Fitting an antibody Fv to an archaeal sulfur carrier

The surface this antibody covers is mostly loop, with short stretches of helix and strand. Acidic and basic side chains lie close together across it, interspersed with a few hydrophobic ones. It belongs to the molybdopterin synthase sulfur carrier subunit from Candidatus Marsarchaeota group 2.

The target sequence is: MTRQVFVLRVKTKTLGWLRQNGANQEVVELDDRATLIKALRTVFNQSVLERIVRNGRISNQVIVLVNGVDANLIGGLDAELKDGDELTLIPVVHGG

The starting Fv is: VH: EVQLVESGGGLVKPGGSLRLSCAASGFTFSDSYMHWVRQTPEKRLEWVATISYFGAHTYFPDSVKGRFTISRDNAKNSLYLQMNSLRAEDTAVYYCARSSYPDNDSYPEAITVWGQGTTVTVSS VL: DIVMTQTPLSLSVTPGQPASISCKSSQRLVRSNGITYLNWYLQKPGQSPQLLIYYVSNRASGVPDRFSGSGSGTDFTLKISRVEAEDVGVYYCMQDVTRLYTFGGGTKVEIK

Computed backbone of the complex, before any changes:
């Protein structure tokens, strides 16, 4: 089995309940075909992920930005990522 | 076990339309890119469509672009191919197929599971 | 499109003898992750295609070790060390280095 070689480095910035292990930033390595959903599954444990992703969509309790652009404008969970992209995940405080 | 079952094939005249369906079971459907691949009477395999996990991206070869649409309904574990402006050269067995799903990194992104196929015949 | 050329078009093999199938691509199949995206499929009579080899040389689950894949760049080979009756069918190479997948024309293997 050939070991998988990561080719995308994606920075994540998280706020509030989205933080894990006290960190609000981290860099993840992904395959060169990675989408937002693959990045989220790599970064977040299942319990947090289930609050970010609901019914095949980004939850209305979270704003997800890719380089400052709302992910829903570029394919949502299918949004394609590039090396050096920055994901910002922001809890929605009202309505939620 | 993973299963893909195609339906909707039949005889259609040139210029006509046909909608194929594929029912998926035995895996988390939204974890897979899904595909349609056809096999001509000459036994050539031709890829015809791909759709991303949640449907935001679709891909087609030039031979069917603009005539075929691919869609999925993740709530129903179903994949669809809408074929319009059919031509004699579209005559083939159409396979529903999935590529790799995430596991312990032992699976490739290759097309790994194929359905049984449904036959489309385009004839005057 | 990436053209995949298989040779020979057909093989007639005495049981227990080796078989070798060539696949040549019109361009390299390696991506920046260092992986070469060349697969082999077998379609047995009356069945759908099944994955045999991925990433040039990795056998899919359940595939006997008499099947081996090799190659680099644009030249790839599938070998069957000792052909058995259950190995009859059509073998296809396929590239998935991009989202525009293409298959080789197929090689029919039969027992004589």

Binder residues carry H: for the heavy chain or L: for the light chain, and residues without a prefix belong to the target. Numbering runs sequentially along each chain and follows no antibody scheme. Every structure and change in binding described here comes from a computer prediction of the variant's interface, and none is measured. Each round alters the best design so far, called the parent, and is compared with it.

Can lysine stand in for an aromatic ring in CDR-H2? The first round makes H:Tyr53Lys, replacing a tyrosine that rests against Ile37 and forms a backbone hydrogen bond with Asp78. Computed binding goes down sharply. The variant cannot be placed reliably on the target, so the reason is an inference: a flexible, charged chain probably covers Ile37 less well than a broad ring.

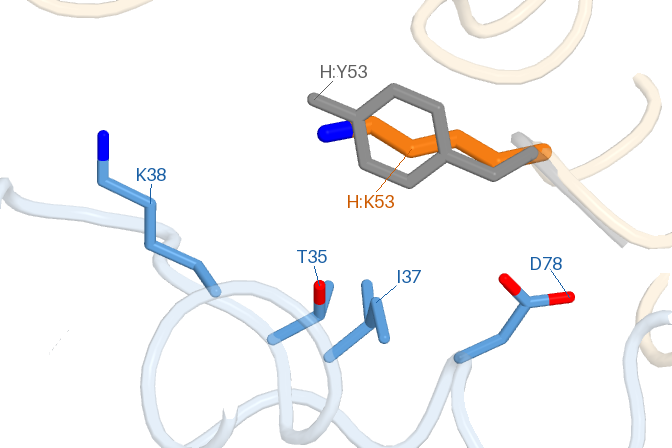
H:Tyr53Lys is shown near Thr35, Ile37, Lys38 and Asp78, with the old side chain gray, the new one orange and target residues blue. Dashes in these pictures mark polar contacts in a single prediction; only those that persist from model to model count as bonds in the text.

What does L:Arg31Gln do in CDR-L1? The arginine forms a salt bridge with Asp32 while lying against the like-charged Arg33. The substitution is expected to reduce affinity, and the parent stays. Glutamine finds no lasting contact. Elsewhere, Arg33 gains packing from L:Tyr37 and trades its salt bridge with H:Glu109 for one with L:Asp96, which apparently does not make up for losing the link to Asp32.

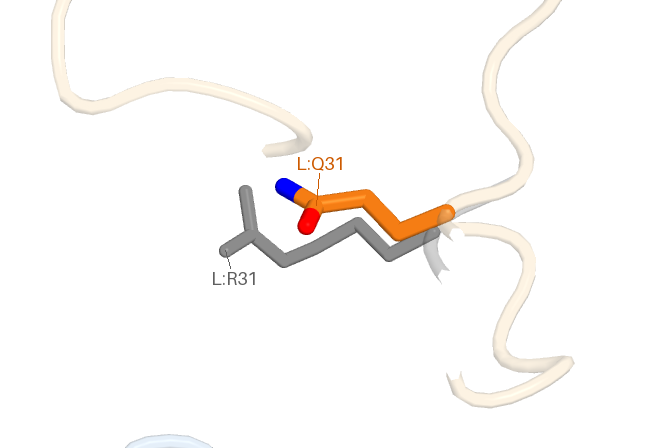
L:Arg31Gln is shown with the parent laid onto the variant's pose, with no target residue near enough to draw.

How do H:Asp31Tyr and H:Gly55Glu fare together? The aspartate in CDR-H1 pairs with Arg41, and the glycine's backbone hydrogen-bonds to Asp78. Computed binding falls a long way, leaving no dependable model of the complex. One substitution removes a salt bridge and the other brings an acid toward Asp78, so either could be responsible.

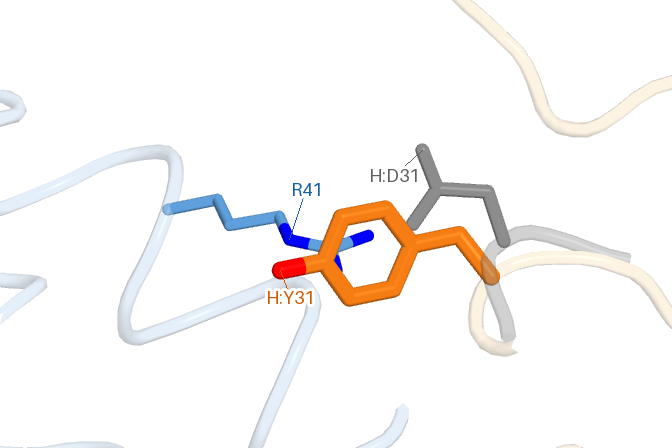
H:Asp31Tyr is laid onto the parent's pose beside Arg41.

What about the smaller changes H:Ala56Gly and L:Asn33Asp? The alanine touches Gly75 and Asp78 and also bonds to Asp78 through its backbone, while the asparagine sits against Val5. The pair is expected to reduce affinity greatly, and the binding position becomes uncertain. Losing the methyl group may loosen CDR-H2, and a new acid may sit poorly near Val5 and Asp32, but these effects cannot be separated.

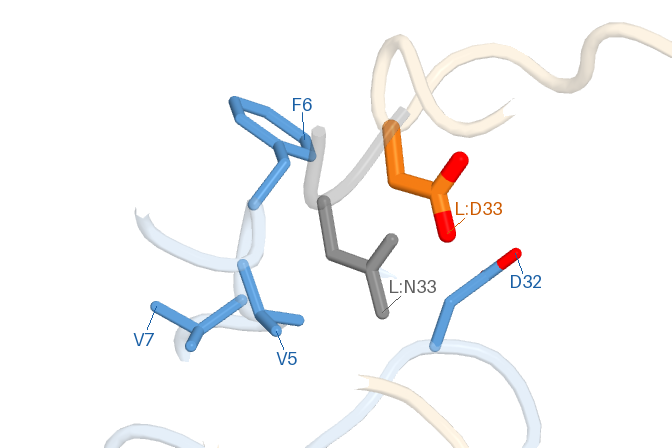
L:Asn33Asp is shown with Val5, Phe6, Val7 and Asp32.

Would a hydrophobic residue suit the site beside Asp32 and Arg33? L:Arg31Leu replaces the arginine that pairs with the first and leans on the second. Computed binding goes down steeply, with no clear arrangement of the two proteins. Neither leucine nor glutamine can form the salt bridge, which suggests that the positive charge is useful despite its positive neighbor.

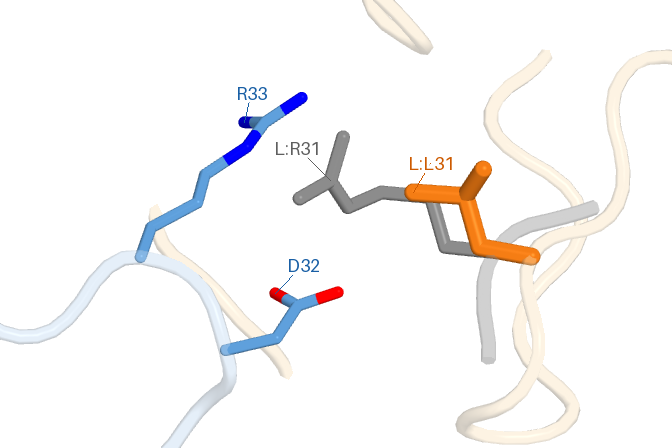
L:Arg31Leu is laid onto the parent's pose next to Asp32 and Arg33.

What happens when CDR-H1 takes both H:Asp31Ala and H:Tyr33Trp? In the parent, the aspartate bridges to Arg41 and the tyrosine only grazes Thr35. A large loss of affinity is predicted, and the new contacts cannot be read with confidence. The missing charge pair is again a suspect, though the bulkier tryptophan could also crowd the interface.

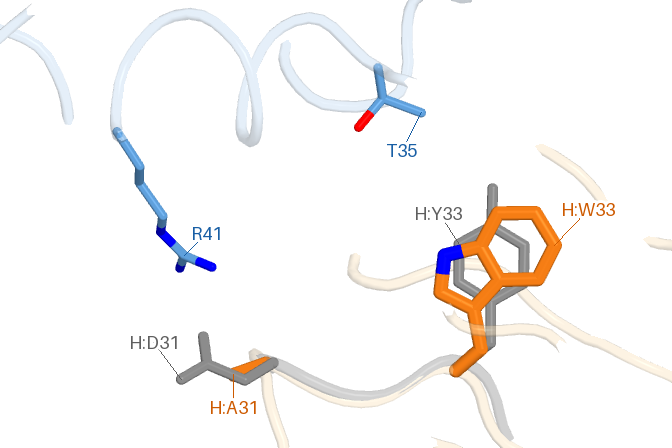
H:Asp31Ala and H:Tyr33Trp are laid onto the parent's pose with Thr35 and Arg41.

Can the tip of CDR-H2 be polar, as in H:Phe54Asn? The phenylalanine nestles among Ile37, Gly56, Leu77 and Asp78, and its backbone bonds to Asp78. This substitution is expected to reduce affinity severely. No reliable complex emerges, plausibly because a small amide cannot fill a site lined by isoleucine and leucine.

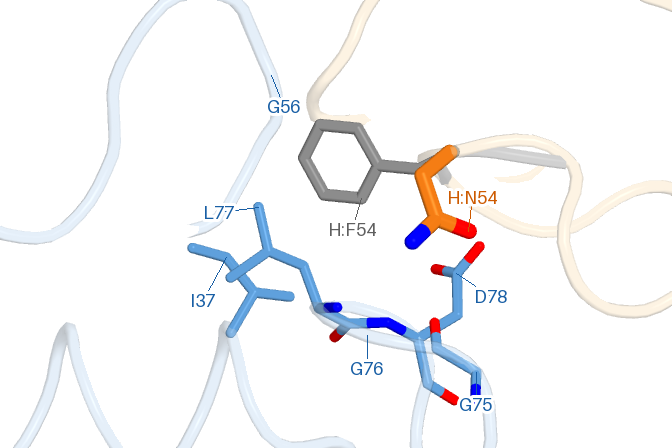
H:Phe54Asn is laid onto the parent's pose among Ile37, Gly56, Leu77, Asp78 and their neighbors.

What follows from removing a positive charge in CDR-L3? L:Arg99Ser replaces an arginine whose one notable feature at the interface is its closeness to another, Arg33. Computed binding drops far below the parent's, and the Fv has no settled position. Relieving repulsion would be expected to help, so the parent's contacts do not explain this result.

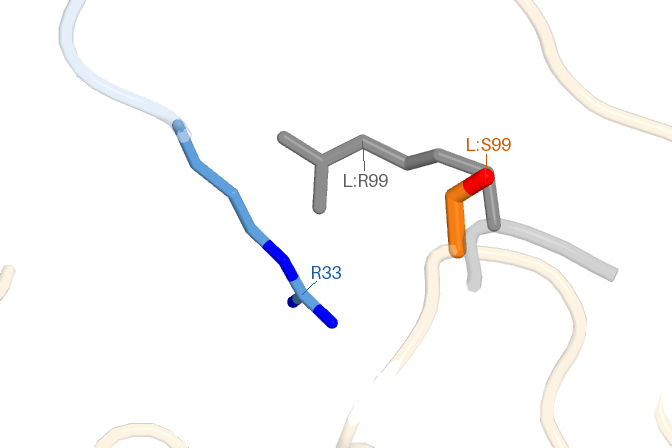
L:Arg99Ser is shown beside Arg33.

How does L:Arg99Trp behave when combined with H:Asp31Ala? This round puts a large ring in place of the arginine near Arg33 and removes the acid that pairs with Arg41. Together they are expected to reduce affinity greatly, and the modelled complex is unreliable. All three variants lacking H:Asp31 have fared poorly, but each carries a second substitution, so its own contribution remains unresolved.

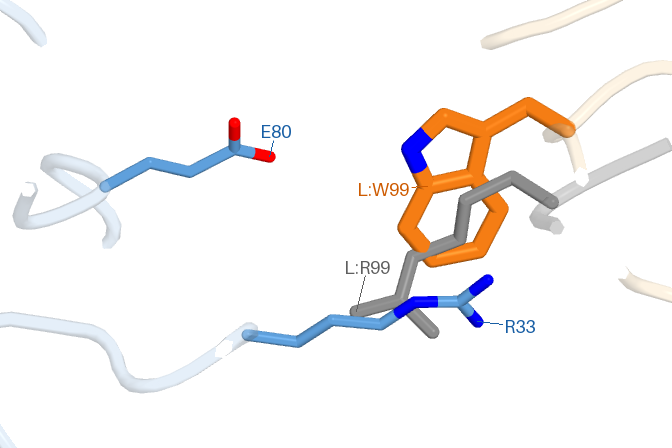
L:Arg99Trp is shown with Arg33 and Glu80.

Is a neutral amide a match for that same spot near Arg33? With L:Arg99Asn alone, computed binding goes down sharply, and no trustworthy placement results. Since serine and the tryptophan-containing pair also lose, arginine may offer a combination of reach and charge that the others lack.

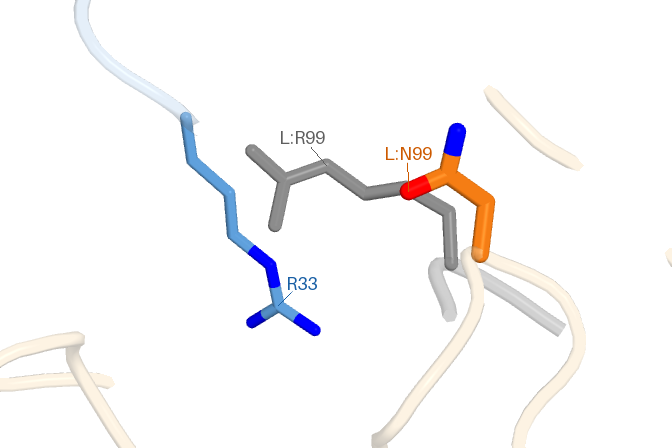
L:Arg99Asn is laid onto the parent's pose beside Arg33.

What comes of pairing H:Tyr33Arg with H:Gly55Leu? The tyrosine lightly brushes Thr35, and the glycine makes one of the backbone bonds to Asp78. Predicted affinity is much reduced, with the geometry left in doubt. Both variants that replace H:Gly55 lose, which would fit a tight turn that needs glycine, although neither isolates that position.

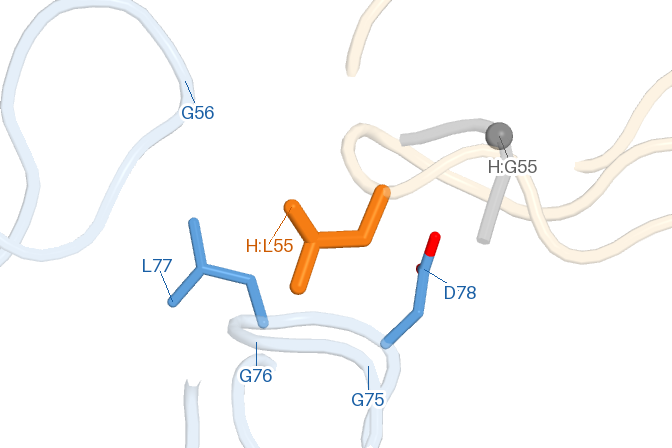
H:Gly55Leu is laid onto the parent's pose near Gly56, Gly75, Gly76, Leu77 and Asp78.

Does CDR-L1 accept a longer, acidic side chain? L:Asn33Glu changes only the asparagine that touches Val5. Computed binding falls steeply, so the starting design is still the parent. There is no dependable structure to inspect, but repulsion from nearby Asp32 would fit both this result and the earlier pair containing L:Asn33Asp.

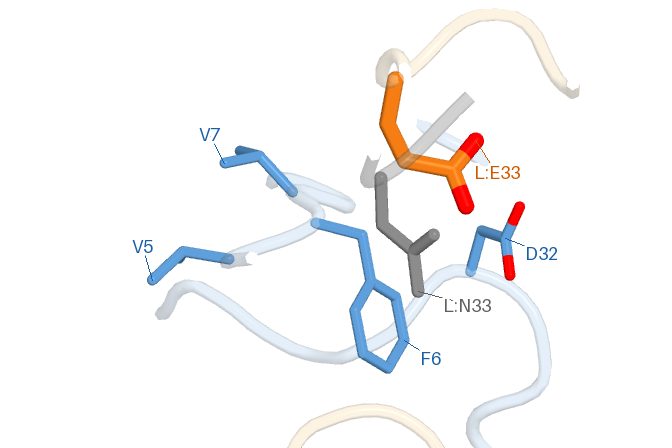
L:Asn33Glu is shown with Val5, Phe6, Val7 and Asp32.

What does an acid do in CDR-H1, at a serine with no steady hold on the target? H:Ser30Asp is expected to enhance affinity, and this variant becomes the parent. The new aspartate forms a salt bridge with Arg41, and the Fv shifts on the target. H:Glu109 leaves Arg33 to pair with Lys38, while L:Tyr37 gains a hydrogen bond to Asp32. Extra negative charge probably suits the basic helix bearing Lys38 and Arg41, though the shift may contribute as well.

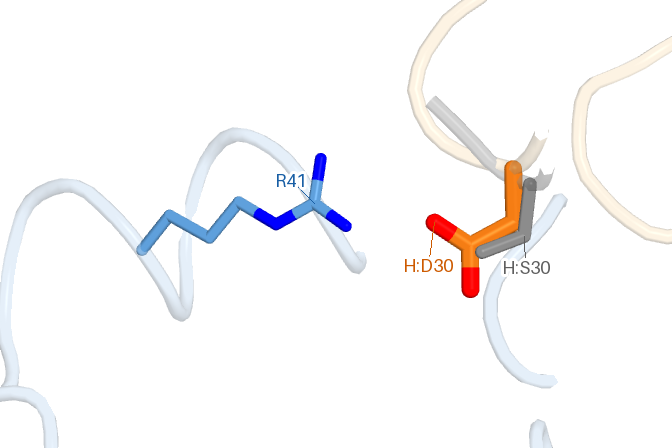
H:Ser30Asp is shown with Arg41.

Would CDR-H2 also take an acid, through H:Tyr53Glu? In the new parent, the tyrosine lies across Thr35, Ile37 and Lys38 and keeps its backbone bond to Asp78. Computed binding goes down by a wide margin, and the substitution is dropped. Glutamate retains the Ile37 contact and the backbone bond, and it hydrogen-bonds to Thr35. H:Asp31 even gains a backbone bond to Lys38, and H:Tyr33 settles against Thr35. However, the new charge sits close to Asp78. Because lysine also loses here, the missing ring is the likely common cause, with repulsion an added cost for glutamate.

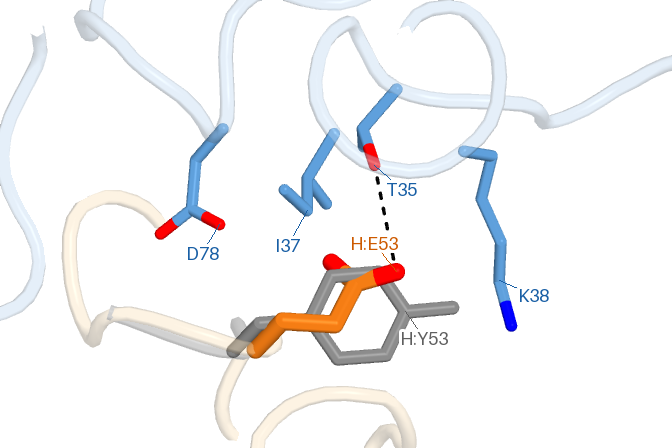
H:Tyr53Glu is shown among Thr35, Ile37, Lys38 and Asp78.

How does the interface respond to H:His57Lys with H:Ser106Thr? The histidine contacts Asp78 and Glu80 and bonds to the backbone of Asp78. The serine, in CDR-H3, hydrogen-bonds to Thr2 and makes a backbone bond with Gln4. Computed binding goes up, and both substitutions are carried forward. Lysine reaches the backbone of Ile74 with a hydrogen bond, threonine rests on Thr2 and Val5, and L:Asp96 gains a salt bridge with Arg33. A long, positive side chain may suit the acidic loop around Asp78, but this round cannot divide the credit.

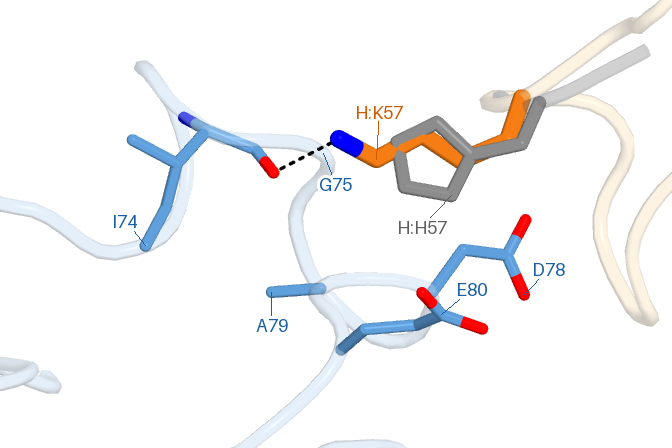
H:His57Lys is shown with Ile74, Gly75, Asp78, Ala79 and Glu80.

Does it matter if CDR-L1 loses a side chain that has no consistent target contact? L:Ile35Gly is expected to enhance affinity, and it joins the parent. The glycine itself only skims Val5 and Phe6, but H:Tyr107, L:Tyr37 and L:Tyr55 all close in on Phe6. Some packing is lost, between L:Arg31 and Arg33 and between L:Asn33 and Asp32. Removing the branched side chain seems to make room for the tyrosines to gather around the target's ring.

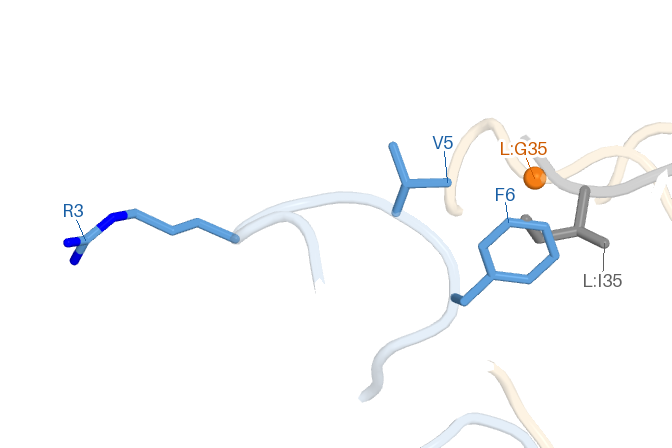
L:Ile35Gly is shown near Arg3, Val5 and Phe6.

What if H:Thr106Ser restores the original CDR-H3 residue? In the current parent, the threonine lies against Met1. Computed binding is essentially unchanged, and threonine is retained. Serine makes only glancing contact with Arg3, and H:Asp105 picks up a backbone hydrogen bond to that residue. The methyl group appears to matter little, hinting that H:His57Lys drove the earlier paired gain, though the parent has changed since then.

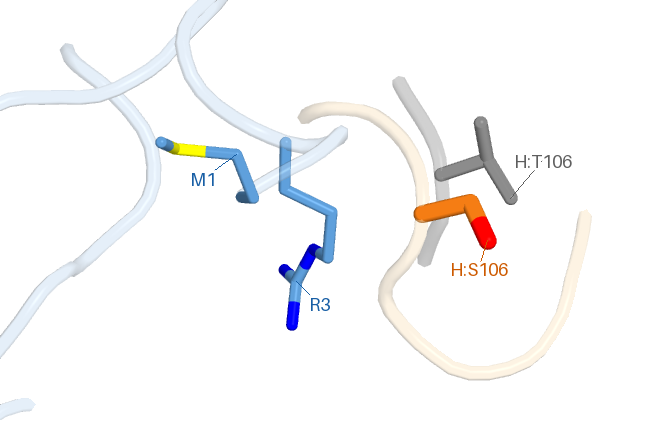
H:Thr106Ser is shown with Met1 and Arg3.

How does H:Phe54Asn play out in this updated parent? The phenylalanine still contacts Ile37, Gly56, Leu77 and Asp78, with its backbone bond intact. Computed binding goes down sharply, no convincing complex is found, and the parent stands. The same result in two backgrounds supports the idea that this ring is a hydrophobic anchor.

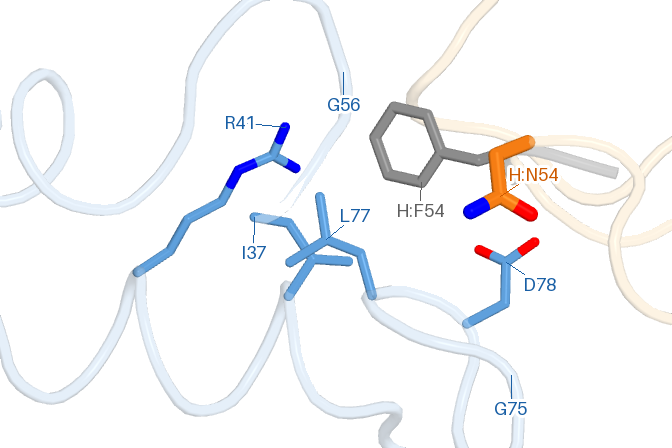
H:Phe54Asn is shown with Ile37, Arg41, Gly56, Gly75, Leu77 and Asp78.

The best design carries H:Ser30Asp, H:His57Lys, H:Ser106Thr and L:Ile35Gly. Its computed binding is far above that of the starting Fv, and its interface is predicted with confidence.

Its sequence is: VH: EVQLVESGGGLVKPGGSLRLSCAASGFTFDDSYMHWVRQTPEKRLEWVATISYFGAKTYFPDSVKGRFTISRDNAKNSLYLQMNSLRAEDTAVYYCARSSYPDNDTYPEAITVWGQGTTVTVSS VL: DIVMTQTPLSLSVTPGQPASISCKSSQRLVRSNGGTYLNWYLQKPGQSPQLLIYYVSNRASGVPDRFSGSGSGTDFTLKISRVEAEDVGVYYCMQDVTRLYTFGGGTKVEIK

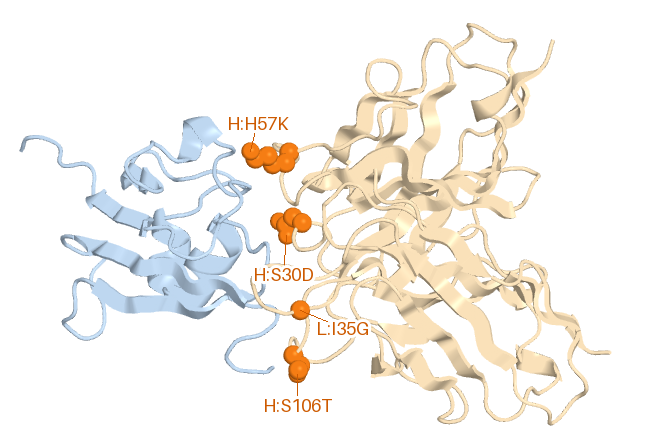
The whole final complex is shown with the target pale blue, the binder pale orange and the side chains that differ from the start as orange spheres.

The predictions favor a binder built around CDR-H2. H:Ser52 and the backbone from H:Tyr53 to H:Ala56 hydrogen-bond to Asp78, while the rings of H:Tyr53 and H:Phe54 between them cover Ile37 and Leu77. Both positions appear to need a large, aromatic side chain. Keeping H:Gly55 and H:Ala56 also looks prudent, although that evidence comes from paired substitutions, and lysine at H:57 offers the reach to bond with Ile74.

Around this core, the favored charges complement the target. Acids at H:30, H:31 and H:109 suit the helix carrying Lys38 and Arg41, with the latter two holding the salt bridges in the final model. Arginine is preferred at L:31, where it pairs with Asp32, and at L:99, which in the final model reaches Glu80. Their like-charged neighbor Arg33 is met by L:Asp96. Near Phe6, the predictions favor glycine at L:35 and a surrounding cluster of tyrosines.

The changes to avoid, by these predictions, are polar or charged replacements for the CDR-H2 rings, an acid at L:33, and removal of either light-chain arginine merely because it sits near another positive charge.